The target is arsenate reductase from Bacteroidota.

Target sequence: MEHKKKIEMELKFIYNSNQLKEREALAYIKSLDKHVINELDVHKMNITESQLADLARKLDVEVAGLLDEEKEYYQDNLKGKDLSENDILGIIASHPEVLKTPIVSSHESATFVGSSYDFNNIDLEFSSNKGELSNPDEKDN

Starting minibinder sequence: SDFEELLNLPGLSPEEYIAKGREIIRELVPIRAAILNSLDAIEASGKASPEQLEMIARIKRELFELMEFLLALLEKVEALKAQ

Predicted starting complex, target first:
């Protein structure tokens, strides 16, 4: 018996249930049956400014890096504006559709789930290793 | 459809239904992604006729509806188990 330290991590999956692709990604990660998945659906539940600030830290991005620049709300209301961190946190808390989702988060780190559903990448980043932040430049159609 | 037939199997517990549903999801998700990526590439090529673009839109709609149906069904069984 080789007791490889299987780290069964409790992962938070932060997503918007209005988007089929995000519900699909959630179902896929649950189907792997490797981790306890705690769901945070920003469409149904409030995400607080404190949680958003913690996410930015875990993602290793500036607060502005939480914004999905491809969203209509961003393009219409935020693009080109000089917004403080507090402004951005309040905007996302009030308009969660502008948050770049999905995000998979552990107690130490977080990563964006790519729009191309690189499912092996999701599994590798959190299966007993430290999370590795990826550049969140993928579009969401 | 396969999920409806799965739910009609006698003697399966809710846990067994969920396990089977997740097994199907694990297999279908990469296939659906590959099909959608191929359709996106065809659209991006600029070579598709208007008739071909309409066919692509229909296929994408059918793939969306299938996945929506499967996820809704699995979510419903999961919700019933949590009761």
């Amino acid at each position: 018996m080789e007791h490889k330290k299987k780290i069964e991590m409790e992962l938070k999956f932060i997503y918007n249930s209005n988007q089929l692709k995000e519900r699909e990604a959630l179902a896929y990660i649950k189907s792997l049956d490797k981790h306890v998945i705690n769901e945070l659906d920003v469409h149904k539940m409030n995400i607080t400014e404190s949680q958003l600030a913690d996410l930015a830290r875990k993602l290793d991005v500036e607060v502005a890096g939480l914004l999905d620049e491809e969203k209509e709300y961003y393009q219409d209301n935020l693009k080109g504006k000089d917004l403080s961190e507090n402004d951005i946190l309040g905007i996302i808390a009030s308009h969660p559709e502008v948050l770049k989702t999905p995000i998979v988060s552990s107690h130490e780190s977080a990563t964006f789930v790519g729009s191309s559903y690189d499912f092996n990448n999701i599994d590798l980043e959190f299966s007993s290793n430290k999370g590795e932040l990826s550049n969140p430049d993928e579009k969401d159609n | 459809s396969d999920f409806e037939e799965l739910l009609n199997l006698p003697g399966l517990s809710p846990e067994e239904y969920i396990a089977k549903g997740r097994e199907i999801i694990r297999e279908l998700v990469p296939i659906r992604a590959a099909i959608l990526n191929s359709l996106d590439a065809i659209e991006a090529s600029g070579k598709a006729s208007p008739e071909q673009l309409e066919m692509i839109a229909r296929i994408k709609r059918e793939l969306f509806e299938l996945m929506e149906f499967l996820l809704a069904l699995l979510e419903k069984v999961e919700a019933l188990k949590a009761q």

All structures and binding changes described here were predicted by computation, and none was measured.

## Variant 1: R26L

It would seem that R26L left predicted affinity for the target higher. On the binder's second helix, arginine had hydrogen-bonded to the backbone of target S31 and rested against target L32. Leucine gave up that bond but touched both residues and target Y28, a largely nonpolar patch that may have suited it. Elsewhere, binder R22 no longer sat near the like charge of target K30. This variant became the parent, the design on which further swaps were made.

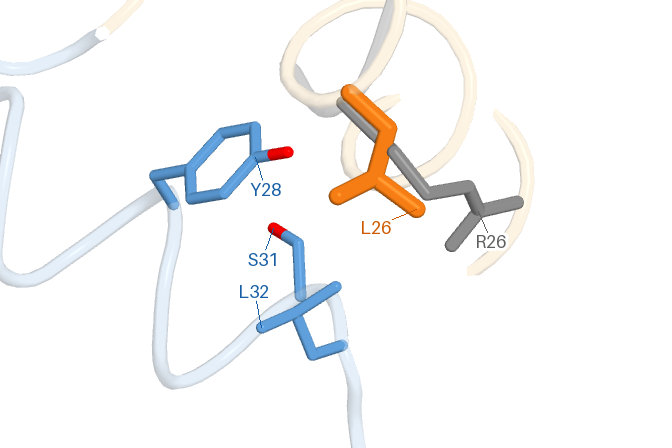
R26L beside target Y28, S31 and L32, with the old side chain gray, the new one orange and target residues blue. Each close-up shows one of several predicted models, with close polar atoms joined by dashes; the description keeps to bonds found in a majority of the models.

## Variant 2: V29T

Binding was evaluated for V29T, which badly hurt predicted affinity. Valine, on the second helix, had lain against target E24 and Y28. Threonine kept Y28 but traded E24 for target F119, while binder P30 and A33 lost their contacts with target Y28 and Y117. A hydroxyl in place of a methyl may have unsettled the packing around these rings. The parent was kept.

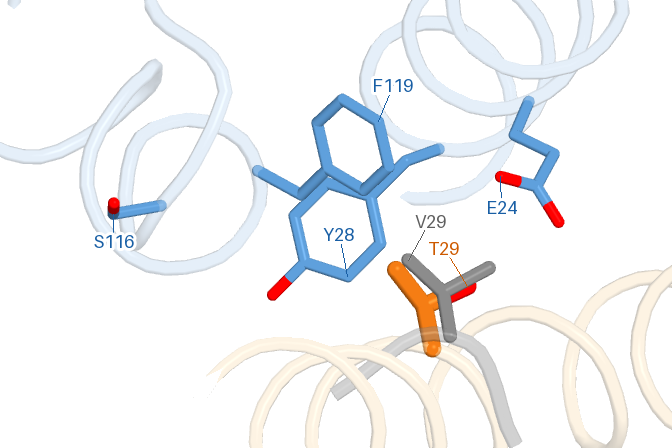
V29T with target E24, Y28, S116 and F119.

## Variant 3: R22H

With R22H in place, the binder was predicted to bind far worse. Arginine had reached from the second helix to target S31, whereas the shorter histidine made no lasting contact. Lost reach is a plausible cause, and a new salt bridge between binder E78 and target K30 did not compensate. The swap was dropped.

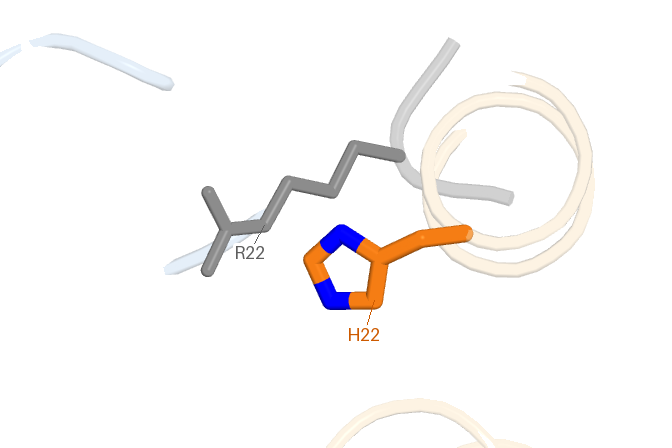
R22H, with the old binder laid onto the new pose and no target residue close enough to draw.

## Variant 4: L71V

Following L71V, computed binding was reduced. Valine on the third helix still met target R23 and E24, as leucine had, but binder I25 lost target A27 and S31, and binder V29 lost target E24. The smaller side chain may have changed how the helices sat, at a cost that new polar contacts from binder D40 and E75 did not cover. The parent stayed.

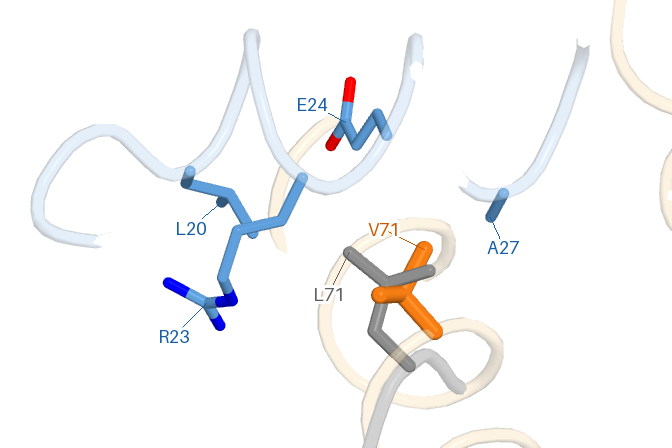
L71V with target L20, R23, E24 and A27.

## Variant 5: L74H

With L74H, predicted binding improved. Leucine at this third-helix position had no stable partner, but histidine settled against target A27 and K30. The pose shifted: binder R22 gained a hydrogen bond to the backbone of target S31 and contact with target D33, while binder E68 lost its salt bridge to target R23. The benefit could have come from the ring itself or from the new seating. This variant became the parent.

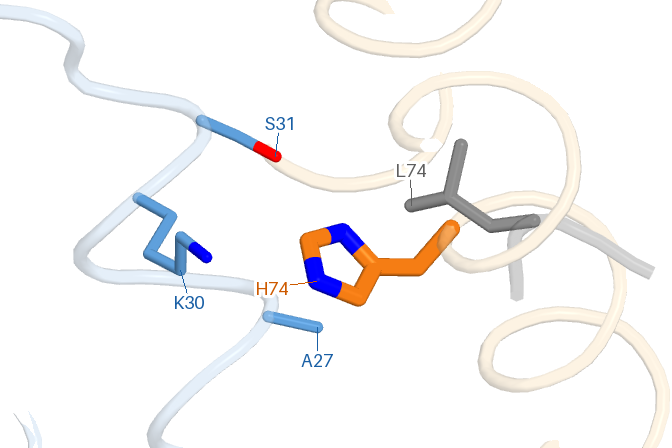
L74H with target A27, K30 and S31.

## Variant 6: I25A, V29L, L36F and M67R

The binder with I25A, V29L, L36F and M67R fell far short of the parent in predicted binding. In the parent, I25 had covered target A27 and S31, V29 had met target E24, Y28 and Y117, and M67 had lain across target L20, K21 and E24. Binder L36 had only grazed target K21. The variant could not be placed reliably and was discarded. Disrupted nonpolar packing is a reasonable inference, but no single swap can be blamed.

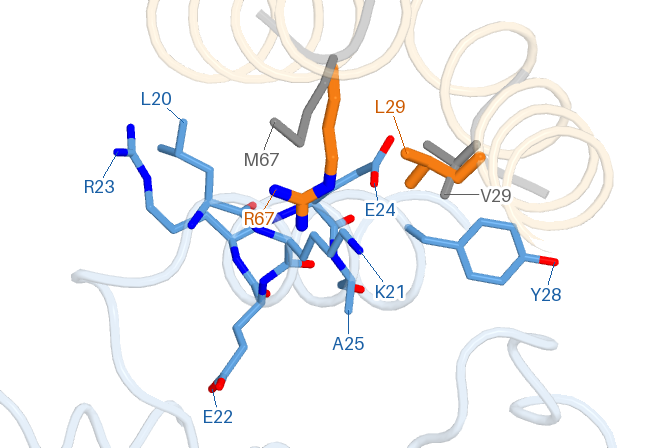
M67R and V29L laid onto the parent's pose, with target L20 through A25 and Y28.

## Variant 7: R22I

It would seem that R22I left predicted affinity far lower. Arginine had formed a salt bridge with target D33 and a hydrogen bond to the backbone of target S31. Short, branched and nonpolar, the isoleucine side chain can supply neither, which may be why no dependable complex emerged. The parent was retained.

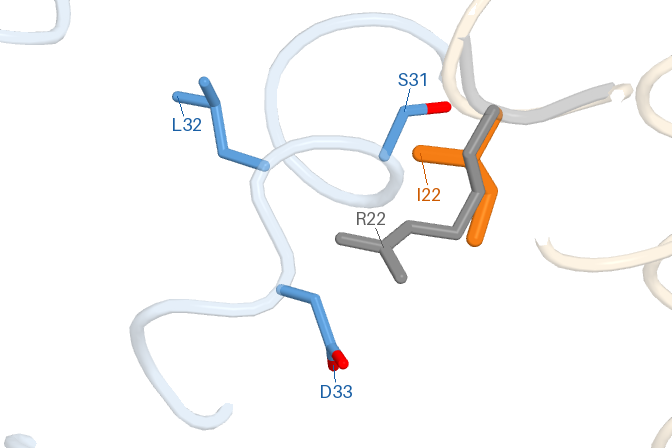
R22I laid onto the parent's pose, with target S31, L32 and D33.

## Variant 8: L26R

Binding was modelled for L26R, which neither helped nor hurt appreciably. The restored arginine lost target Y28 and regained its hydrogen bond to the backbone of target S31, just as binder R22 lost its own. Leucine's earlier advantage thus seems to have depended on the surrounding design. The parent kept leucine.

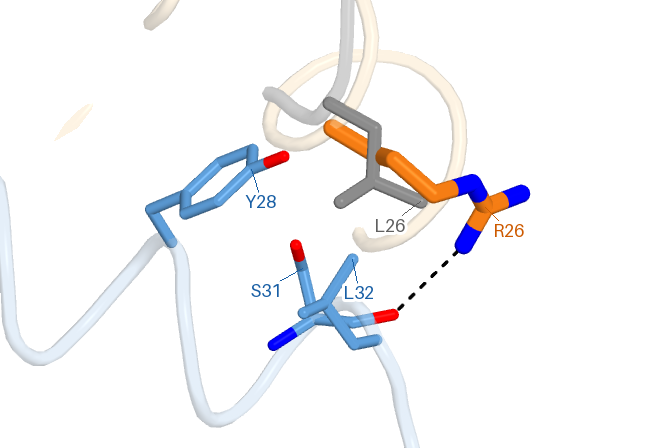
L26R with target Y28, S31 and L32.

## Variant 9: R22K

With R22K in place, the binder was expected to bind about as well as the parent. Lysine lost the backbone hydrogen bond but still touched target S31 and paired with target D33. Alongside the histidine and isoleucine results, this suggests that length and positive charge mattered more than that bond. The parent was unchanged.

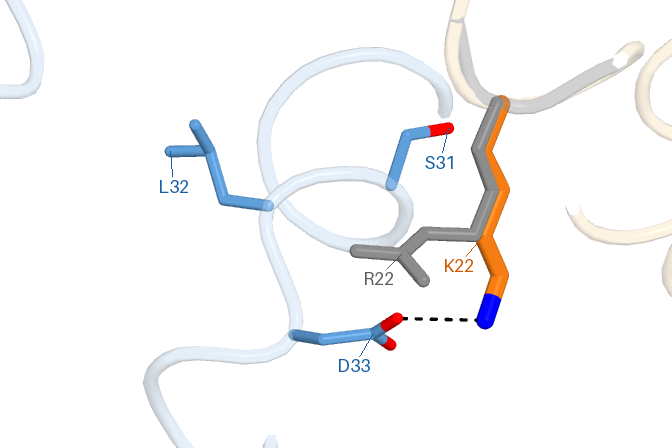
R22K with target S31, L32 and D33.

## Variant 10: P10E

Following P10E, predicted binding was essentially unaltered. Neither proline nor glutamate in this binder loop made a lasting contact with the target, so the added charge presumably had little to act on. The swap was not carried forward.

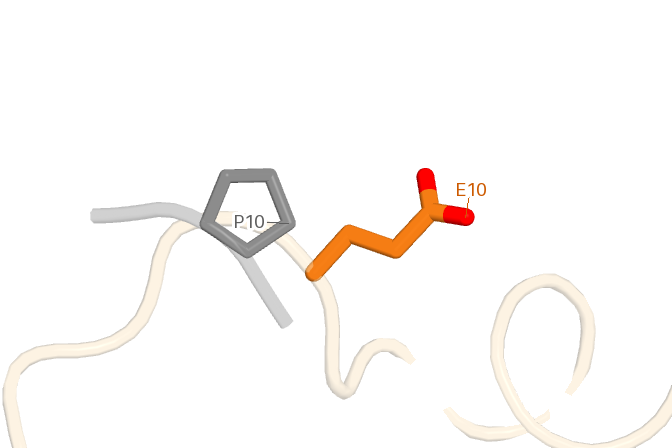
P10E, with no target residue close enough to draw.

## Variant 11: M67F

With M67F, computed binding suffered greatly. Methionine on the third helix had fitted against target L20, K21 and E24, and the variant yielded no trustworthy pose. Both side chains are nonpolar, so shape is the likelier explanation: a flexible chain can follow a surface that a rigid ring cannot. Methionine stayed.

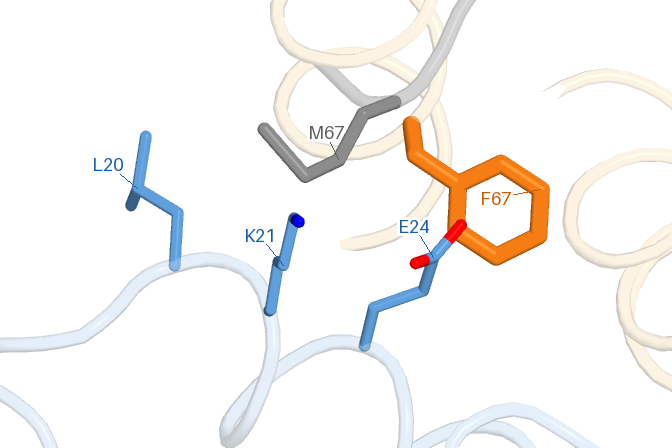
M67F laid onto the parent's pose, with target L20, K21 and E24.

## Variant 12: R22K, L26R, A33L and L71V

The binder with R22K, L26R, A33L and L71V was predicted to outbind the parent. Binder K22 kept the salt bridge to target D33, R26 bonded to the backbone of target S31, and V71 retained leucine's contacts with target L20, R23 and E24. On the second helix, A33 had touched only target Y117, whereas L33 also reached target S116.

That wider packing is a tempting explanation, since the other swaps had been neutral or harmful singly. However, A33L was never tried alone, so the credit belongs to the combination. This variant became the parent.

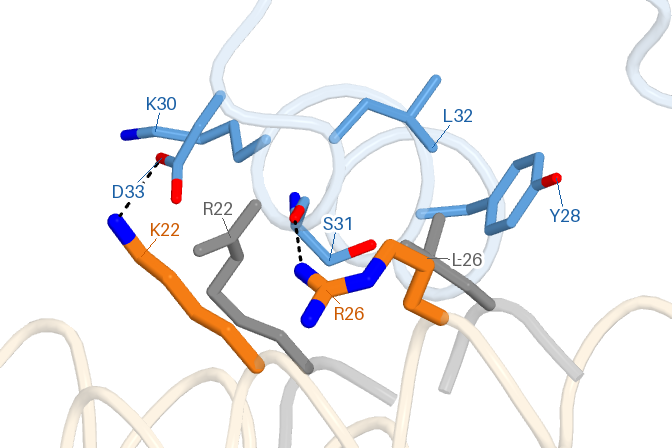
R22K and L26R with target Y28, K30, S31, L32 and D33.

## Variant 13: E75D

It would seem that E75D left predicted affinity about where it was. Aspartate is a carbon shorter than glutamate, yet it still formed the salt bridge from the third helix to target R23, whose long side chain could probably adjust. The parent kept glutamate.

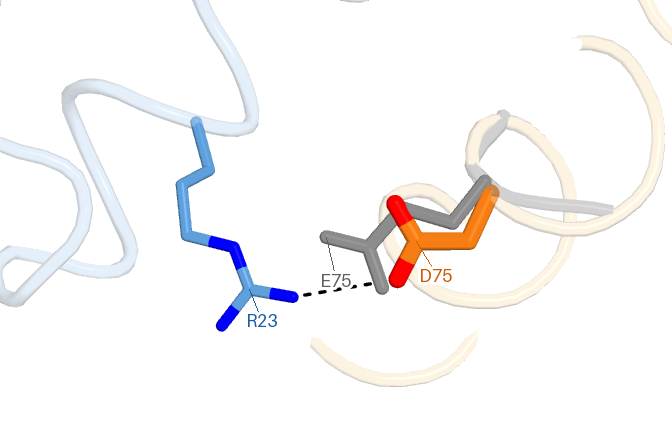
E75D with target R23.

## Variant 14: V71I

Binding was computed for V71I, which made little difference. Isoleucine met target L20, R23 and E24 just as valine had, and its extra carbon found no new partner. The swap was not adopted.

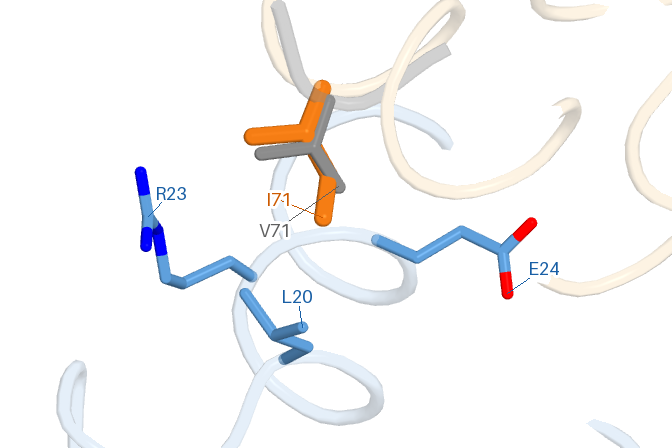
V71I with target L20, R23 and E24.

## Variant 15: H74Y

With H74Y in place, the binder was predicted to bind about the same. Tyrosine preserved the packing against target A27 and K30, extended it to target L26, and hydrogen-bonded to target K30 and E39. These added contacts do not explain the flat result, though exposed hydrogen bonds often gain little over bonds to water. Histidine remained.

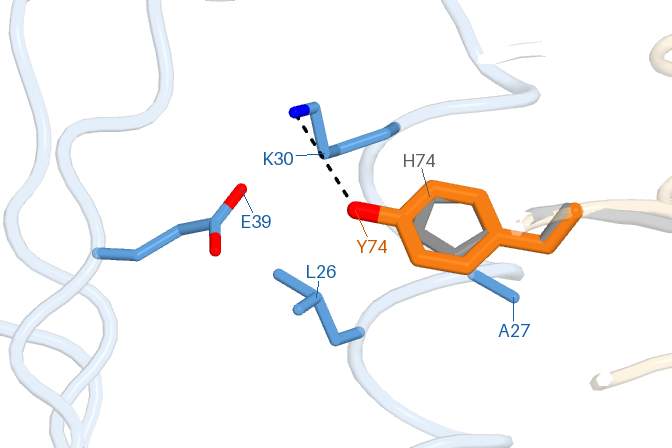
H74Y with target L26, A27, K30 and E39.

## Variant 16: K22N, I25L, P30S and L33W

Following K22N, I25L, P30S and L33W, modelled binding was sharply reduced. Along the binder's second helix, N22 lost the salt bridge to target D33, L25 lost target S31, and S30 only brushed target Y28. Binder W33 hydrogen-bonded to target E24 and spread over target G114 to S116, but left target Y117. Any of these changes could have contributed, and none was kept.

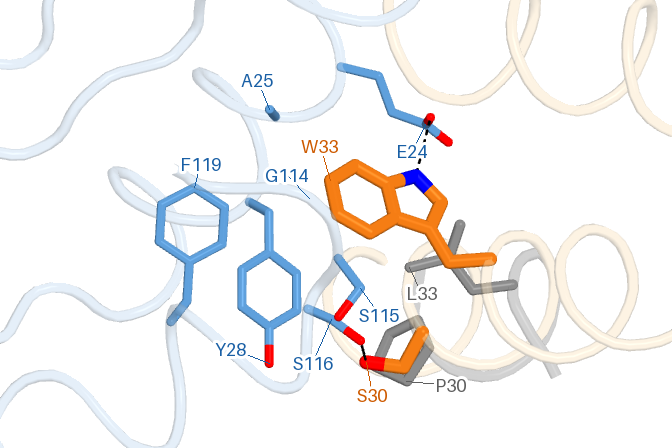
L33W and P30S with target E24, A25, Y28, G114, S115, S116 and F119.

## Variant 17: E78Q

As for E78Q, predicted binding was largely unaffected. Glutamate on the third helix had paired with target K30 while sitting near the like charge of target E39. Neutral glutamine hydrogen-bonded to that lysine instead, so lost attraction and relieved repulsion may have cancelled. The parent stood.

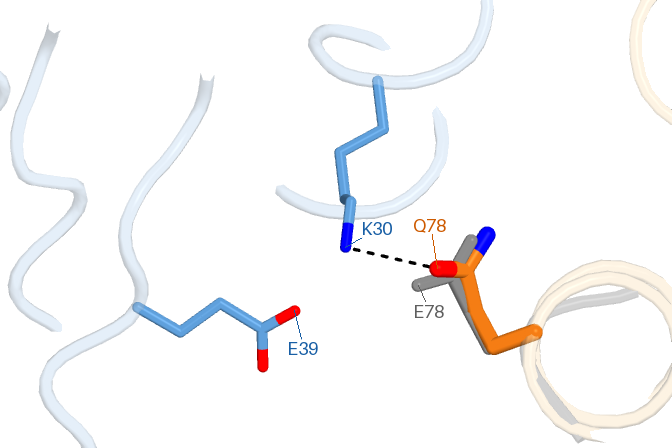
E78Q with target K30 and E39.

## Variant 18: R26L, R32M, L33I and H74D

The binder with R26L, R32M, L33I and H74D was predicted to underperform the parent by a wide margin, and its position on the target was uncertain. R32M removed the charge that had paired with target E24, and H74D removed the ring beside target A27 and K30. The other swaps altered side chains facing target S31 and Y117. Their effects could not be separated, and the set was dropped.

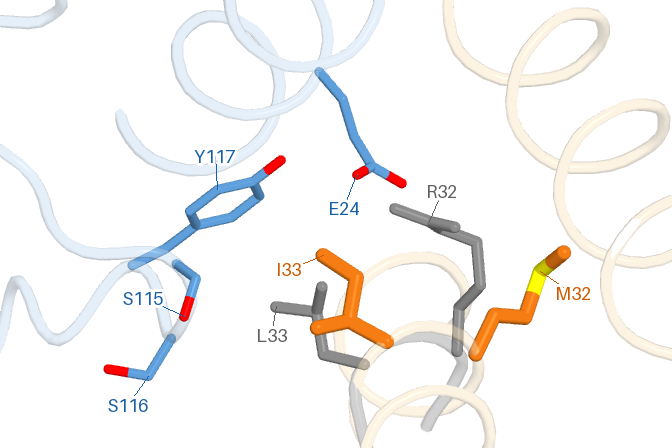
L33I and R32M laid onto the parent's pose, with target E24, S115, S116 and Y117.

## Variant 19: V29T

It would seem that V29T, on this parent, left predicted affinity about where it was. Threonine kept valine's contacts with target E24, Y28 and Y117. In variant 2 the same swap had been very costly, so the intervening changes may have steadied this region enough to tolerate a hydroxyl. Valine was retained.

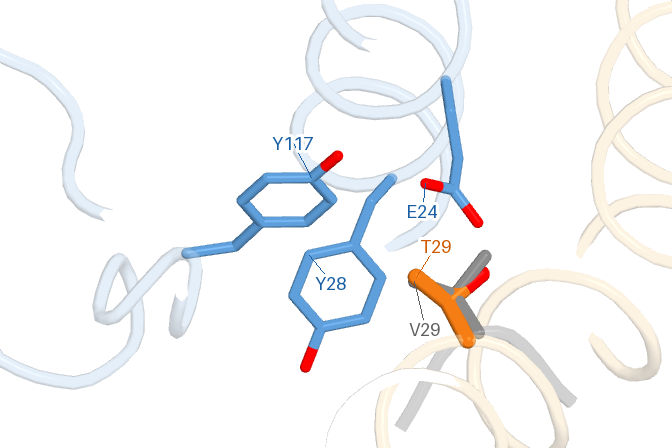
V29T with target E24, Y28 and Y117.

## What the predictions favor

Variant 12 was the best design overall, with far better predicted binding than the start. Its net changes were R22K, A33L, L71V and L74H, as position 26 had returned to arginine.

Final sequence: SDFEELLNLPGLSPEEYIAKGKEIIRELVPIRLAILNSLDAIEASGKASPEQLEMIARIKRELFELMEFLVALHEKVEALKAQ

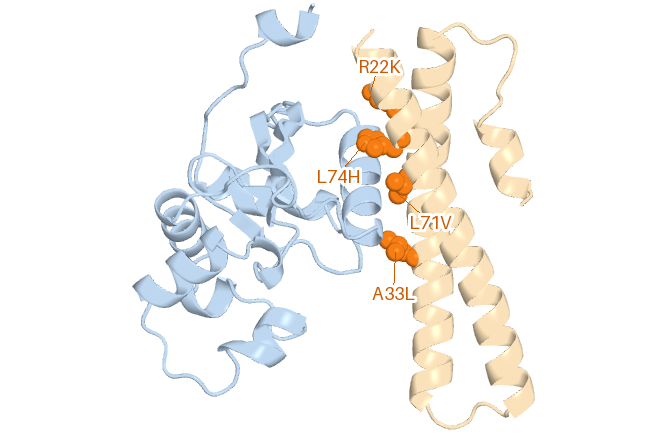
The whole final complex, with the target pale blue, the binder pale orange and side chains that differ from the start as orange spheres.

The predictions favor a nonpolar center laid along the target helix from L20 to L32. Binder I25, V29 and P30 covered the area around target A27 and Y28, while binder F64, a flexible M67 and an aliphatic residue at 71 gathered around target L20. A ring at binder position 74, histidine or tyrosine, suited target A27 and K30, and in the best combination binder L33 extended the interface to target S116 and Y117.

Around that center, they favor a long, positive side chain at binder position 22, facing target S31 and D33. Binder R32 paired with target E24, and either acid at 75 paired with target R23. Binder position 26 accepted leucine or arginine, and 78 accepted glutamate or glutamine.

The predictions argue against histidine or isoleucine at binder position 22 and phenylalanine at 67. Threonine at 29 and valine at 71 call for caution, because each was costly in one setting and tolerated in another.